Designing a nanobody against a polyketide cyclase/dehydrase

The target is a polyketide cyclase/dehydrase from leotiomyceta, possibly a single domain of the protein.

Target sequence: MLLFSTLLAFVPLVFGNPSRYPIVDCTDVGLYSTPTYGLVDAVFSVCASITIKGTTKQVCDAILDFRRYSEWNTFVYNAIPPAGVDSPAQVRVGMPIRFSSTGIPPGSSSNATDIVTVVRRPLLTAWKNDELEALIGHSEHVSAFTPLGGGWTRYTHWQTQYGEKAREVLLPLKDHFQHQFEVLARDLKGYVERN

Starting nanobody, numbered sequentially along the chain: QVQLVESGGGLVQAGGSLRLSCAASGRTSSIFTMGWFRQAPGKERESVAAIIFVVDFTHYADSVKGRFTISRDNSKNTVYLQMNSLKPEDTAVYYCAATKNFVTIFEDDFDYWGQGTQVTVSS

All structures and binding effects here are computed predictions, not measurements.

Round 1. Does N101Q/I105R weaken the starting binder's predicted hold on the target?

Result: Yes, greatly. In the binder's CDR3, N101 hydrogen-bonds to target S109 and the backbone of S110 and N111, while I105 rests against target L135. The variant has no reliable pose. Glutamine may overshoot those hydrogen bonds, or arginine may suit the leucine poorly. The starting design remains the incumbent, the best so far.

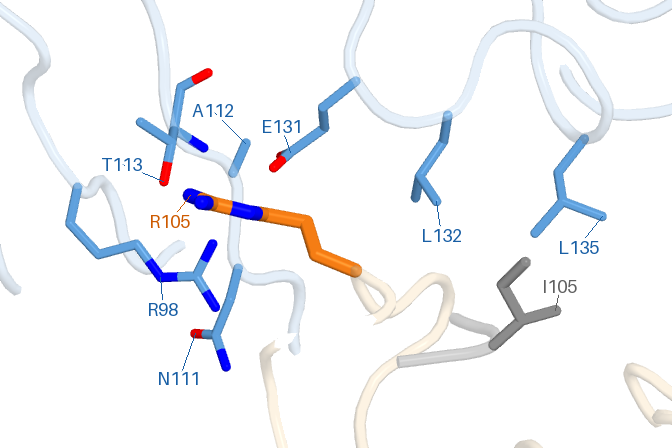
I105R near target L132 and L135, with the variant laid onto the earlier pose, the old side chain gray, the new one orange and target residues blue. In every panel, a dashed line is a polar contact in that particular model; some don't hold up in repeat predictions, and the text doesn't count them.

Round 2. Does F32Y/N101E improve predicted binding, or is it a liability?

Result: It is a large liability, and the pair is dropped. F32, in CDR1, lies against target loop residues P105, G107 and S108, but the variant cannot be placed with confidence. Tyrosine adds a hydroxyl there, and glutamate removes the hydrogen-bond donor from side chain 101. Either could be responsible.

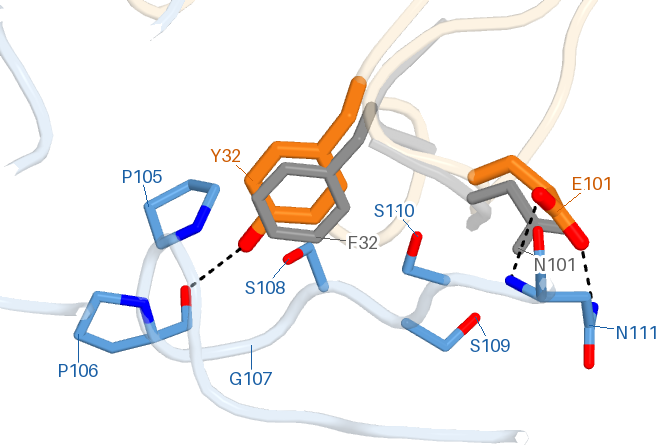
F32Y/N101E beside target residues P105 through N111.

Round 3. Is K100R/N101G predicted to out-bind the incumbent?

Result: No, it falls far short, without a dependable pose. The binder's K100 pairs backbone to backbone with target S109, which arginine could also do. Glycine, however, removes the neighboring amide and makes CDR3 more flexible. All three setbacks replace N101, which suggests that it matters, though it never changes alone.

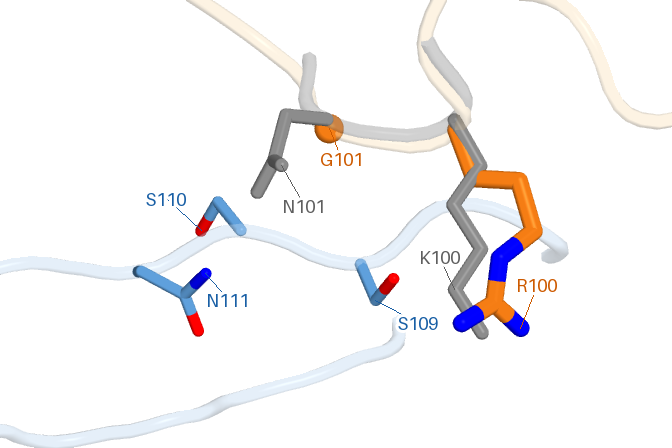
K100R/N101G beside target S109, S110 and N111.

Round 4. What does F57R/K100R do to the modeled interaction?

Result: It tightens the interaction and becomes the incumbent. In CDR2, F57 touches target K165 and V169; R57 keeps the V169 contact and forms a salt bridge with E168. R100 retains the backbone bond to target S109 but not the packing, and N101 loses its hydrogen bond to that serine. The new charge pair may help, although neither substitution is isolated.

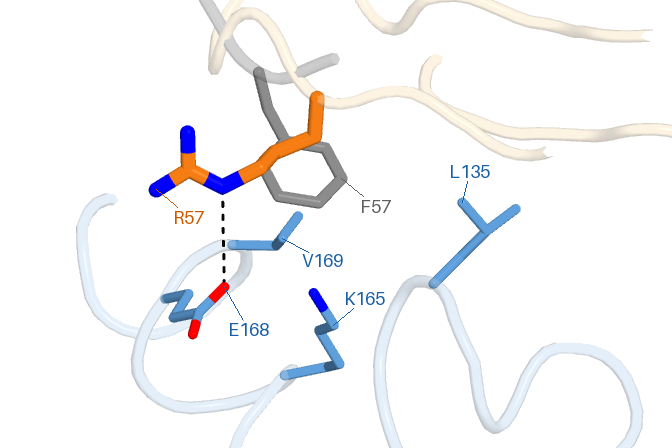
F57R near target K165, E168 and V169.

Round 5. Is F32R predicted to be affinity-enhancing, affinity-reducing or affinity-neutral?

Result: Affinity-reducing, so F32 stays. Arginine hydrogen-bonds to target S108 and the G107 backbone, but gives up phenylalanine's packing against P105 and G107. Aromatic rings stack well on proline, and the new polar bonds apparently do not make up for that loss.

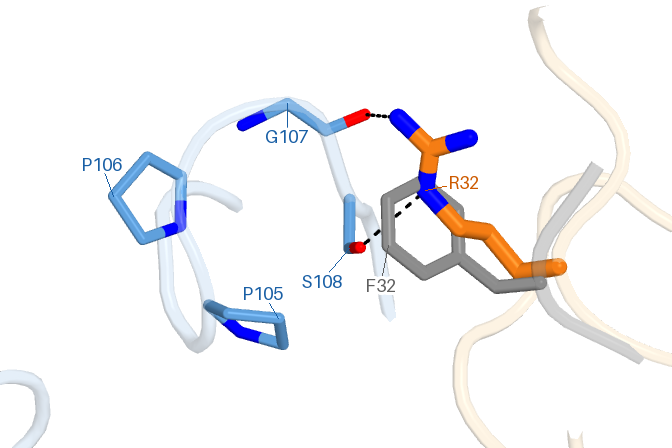
F32R against the target loop from P105 to S108.

Round 6. Does V103A reduce the binder's predicted hold?

Result: No, the hold becomes firmer, and V103A joins the incumbent. In CDR3, valine touches target helix residues L135 and I136, whereas alanine touches only L135. The binder's I52 now reaches L135 too, while R57 loses its salt bridge. A smaller side chain may let the loops settle more comfortably against the helix.

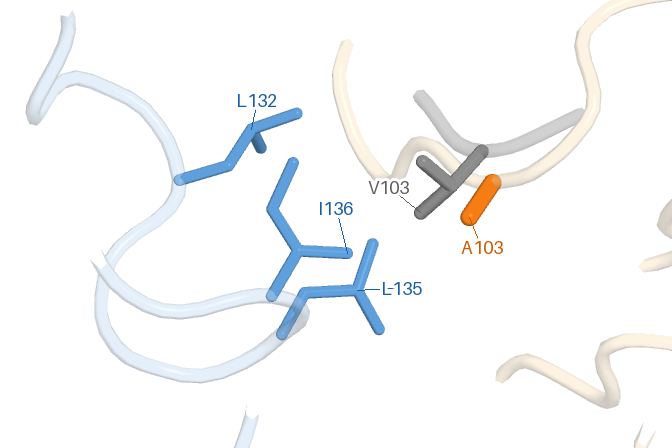
V103A near target L132, L135 and I136.

Round 7. Is V55E/A103Y an asset or a liability for predicted binding?

Result: A severe liability, with no credible pose, so neither is kept. V55, in CDR2, sits against target V169 and P172, a nonpolar surface that offers glutamate no compensating charge. Tyrosine may also crowd target L135, where alanine fits.

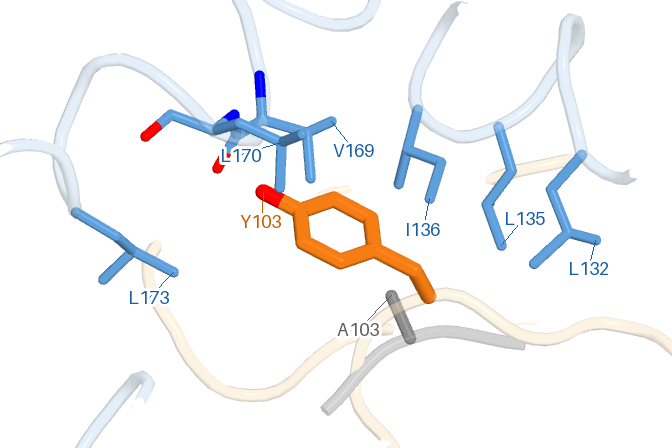
A103Y near target L135, I136 and V169, with the variant laid onto the earlier pose.

Round 8. Can V54W/F102L out-bind the incumbent in the model?

Result: No, it falls short. In CDR2, tryptophan keeps V54's contact with target P105 and adds L173. In CDR3, F102 spans target P105, V169, L170 and L173, but leucine retains only L173 and the backbone bond to S109. N101 gains a contact with target S110. Leucine probably underfills the hydrophobic site, though tryptophan may share the blame.

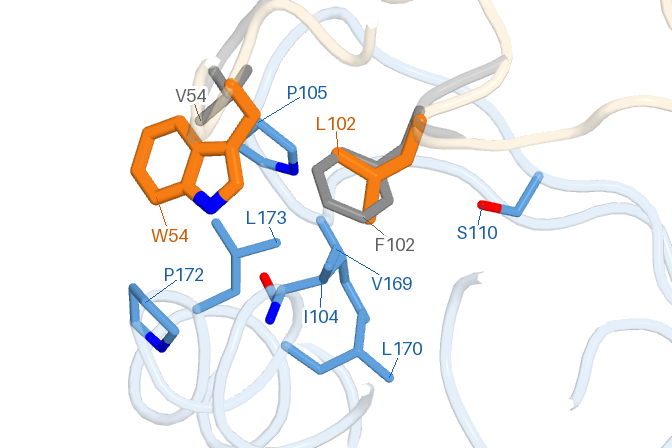
V54W/F102L among target P105, V169, L170 and L173.

Round 9. How does I52V/I105V affect the predicted interaction?

Result: It loosens the interaction, and both isoleucines stay. Each substitution removes one carbon. In CDR2, I52 packs against target L135, which valine only grazes. Position 105 brushes target L132 and L135 with either side chain, so the shortened reach at 52 is the likelier cause.

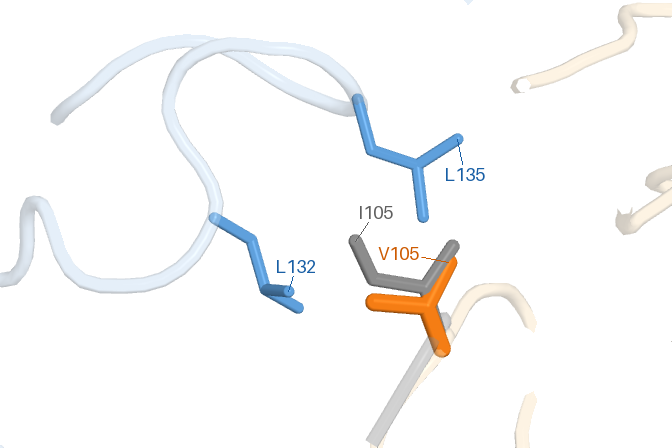
I105V near target L132 and L135.

Round 10. Should F102M/D109G be classed as enhancing, reducing or neutral for predicted affinity?

Result: Strongly affinity-reducing, and it is set aside. No trustworthy pose emerges. Flexible methionine replaces the ring that fills the hydrophobic site. Glycine removes the CDR3 aspartate that forms a salt bridge with target R98 and a hydrogen bond with N111. Either loss might unseat the loop.

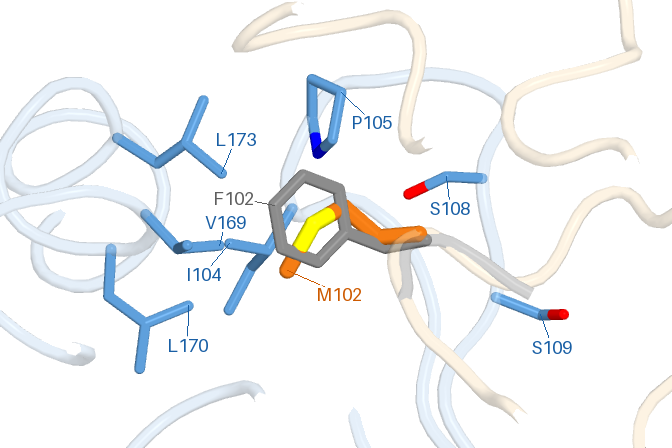
F102M near target P105, V169, L170 and L173.

Round 11. Does V54T/R100K weaken the modeled hold?

Result: No, the hold is about the same, and the incumbent stands. Threonine makes only glancing contact with target P105, where valine packs. Lysine keeps the backbone bond to target S109 and restores packing there. Both positions seem tolerant of these similar side chains, unless small effects cancel.

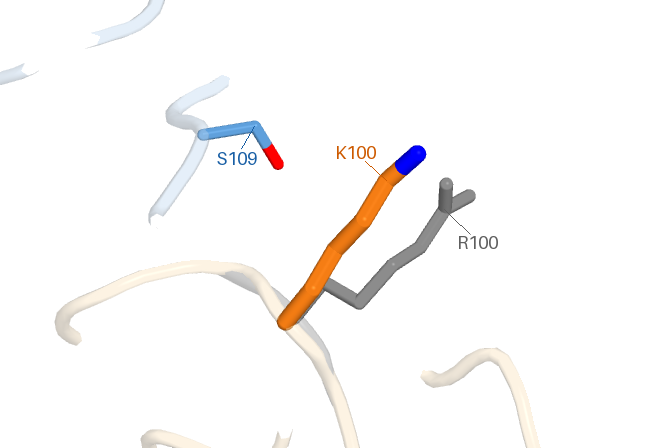
R100K beside target S109.

Round 12. Does T104V/F106Y help predicted binding, or hurt it?

Result: It hurts badly and is discarded. In CDR3, T104 only skims target L132 and L135, while F106 lies against E131 and L132. One substitution removes a hydroxyl and the other adds one, yet the pose becomes uncertain. The contacts do not explain so large an effect.

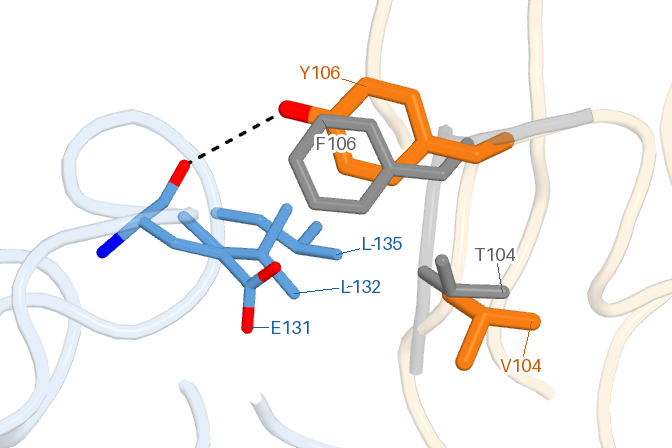
T104V/F106Y near target E131, L132 and L135.

Round 13. Is F32L expected to out-bind the incumbent?

Result: No, it falls far behind and yields no convincing pose. Leucine is hydrophobic but branched, so the target's P105, G107 and S108 seem to need phenylalanine's flat face as well as its nonpolar character.

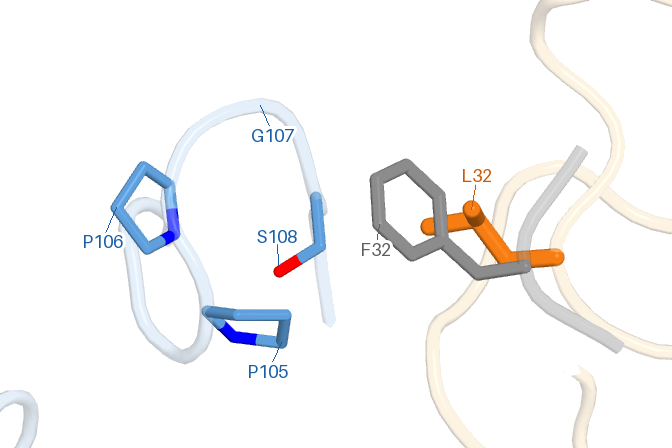
F32L beside target P105, G107 and S108.

Round 14. What does F32M do to the computed interaction?

Result: It loosens the interaction greatly, so F32 remains. Methionine touches target S108 but loses P105 and G107. As with arginine, a flexible chain appears unable to cover the loop the way a ring does.

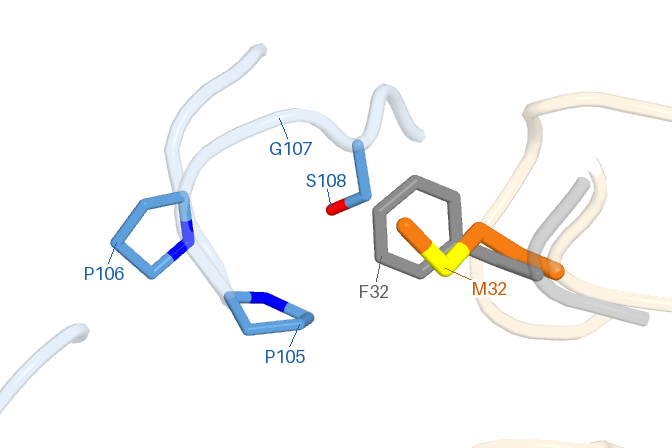
F32M against the target loop from P105 to S108.

Round 15. Does F32Q/D109L enhance predicted affinity, reduce it or leave it unchanged?

Result: It reduces it sharply, with no reliable placement, and the incumbent stays. Glutamine removes the ring from target P105, and leucine can make neither of D109's polar bonds to target R98 and N111. Since losing F32 alone can be this costly, the round says little about D109.

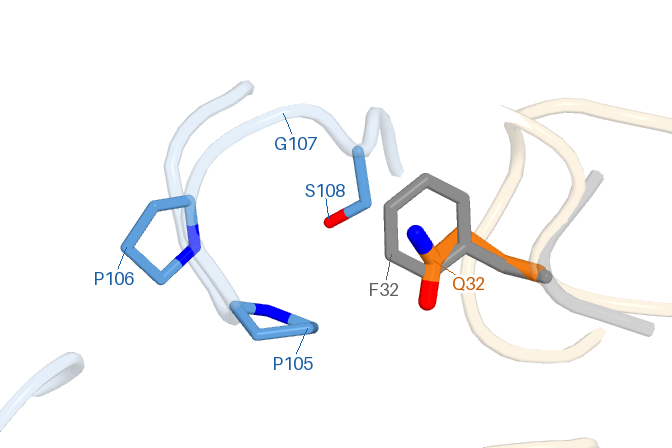
F32Q beside target P105, G107 and S108.

Round 16. Does I52F/T58D lessen the binder's expected hold?

Result: Yes, greatly, and the pair is dropped. F52 still touches target L135, and position 58 in CDR2 has no lasting target contact before or after. Elsewhere, F32 loses target P105, F102 loses V169 and A103 loses L135. The bulkier ring may push the binder out of position, though aspartate could also disturb CDR2.

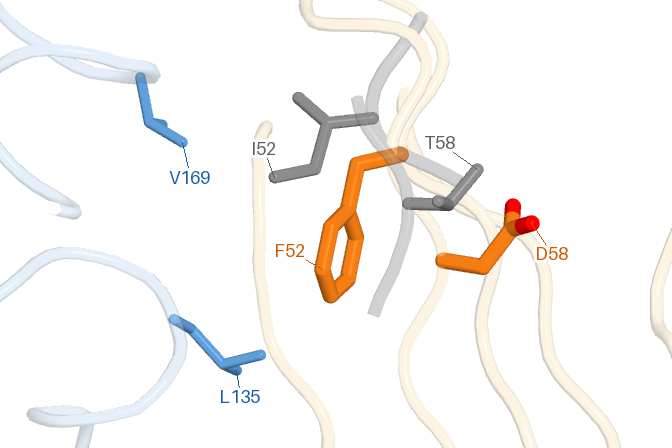
I52F/T58D with target L135 and V169.

Round 17. Is A103G/F106L an improvement or a liability in predicted binding?

Result: A liability, so neither is kept. Glycine trades alanine's packing on target L135 for faint contacts with L132, L135 and I136. Leucine preserves F106's contacts with target E131 and L132. This hints that position 103 can be too small or too flexible, although leucine may contribute.

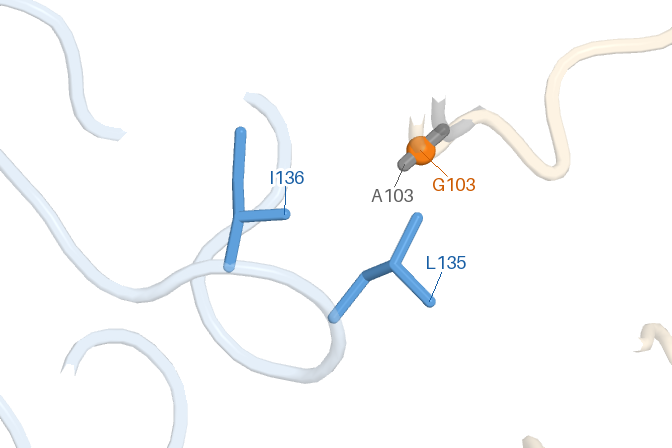
A103G near target L135 and I136.

Round 18. Is D56N/F106R predicted to out-bind the incumbent?

Result: Yes, and it becomes the incumbent. R106 keeps phenylalanine's contact with target L132 and forms a salt bridge with E131, despite approaching the positive R98. A103 loses its packing on target L135. Position 56, in CDR2, makes no stable target contact as either residue. The salt bridge is a plausible source of the gain, but removing D56's charge may also matter.

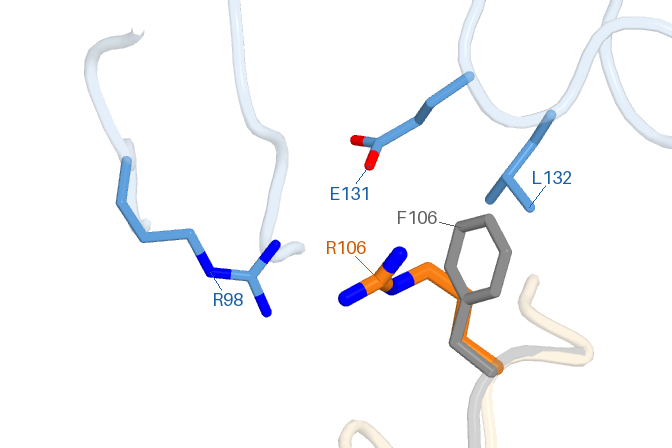
F106R near target R98, E131 and L132.

The best design carries D56N/F57R/K100R/V103A/F106R. It is predicted to bind far better than the start, with moderate confidence in its modeled interface.

Final sequence: QVQLVESGGGLVQAGGSLRLSCAASGRTSSIFTMGWFRQAPGKERESVAAIIFVVNRTHYADSVKGRFTISRDNSKNTVYLQMNSLKPEDTAVYYCAATRNFATIREDDFDYWGQGTQVTVSS

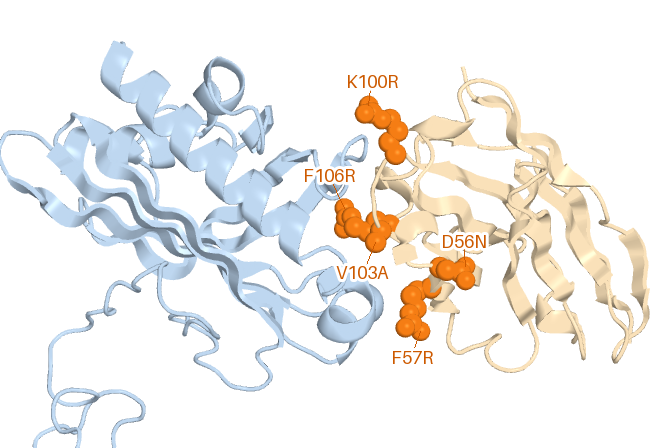
The final complex, with the target pale blue, the binder pale orange and side chains that differ from the start shown as orange spheres.

The predictions favor a binder built around two aromatic rings: F32 against the target's P105 loop, and F102 among target P105, V169, L170 and L173. The evidence is clearest for F32, where arginine, leucine and methionine each do worse alone. Around the rings, they favor modest nonpolar side chains, with I52 at target L135, V55 at V169 and P172, and alanine at 103. The binder's H59 and I105 also cover target L135.

Positions 100 and 102 hold target S109 through their backbones, and lysine or arginine appears acceptable at 100. N101 seems worth keeping, although it ends up packing on target S110 without its original hydrogen bonds. The predictions also favor complementary charges, with D109 facing target R98 and R106 facing E131. R57 is carried forward but finishes against target V169 without its salt bridge.

The models argue against giving up either ring, adding bulk at 52 or 103, trimming 52 to valine or 103 to glycine, placing an acid at 55, and replacing N101 or D109. Except for F32, these warnings come from paired substitutions and remain tentative.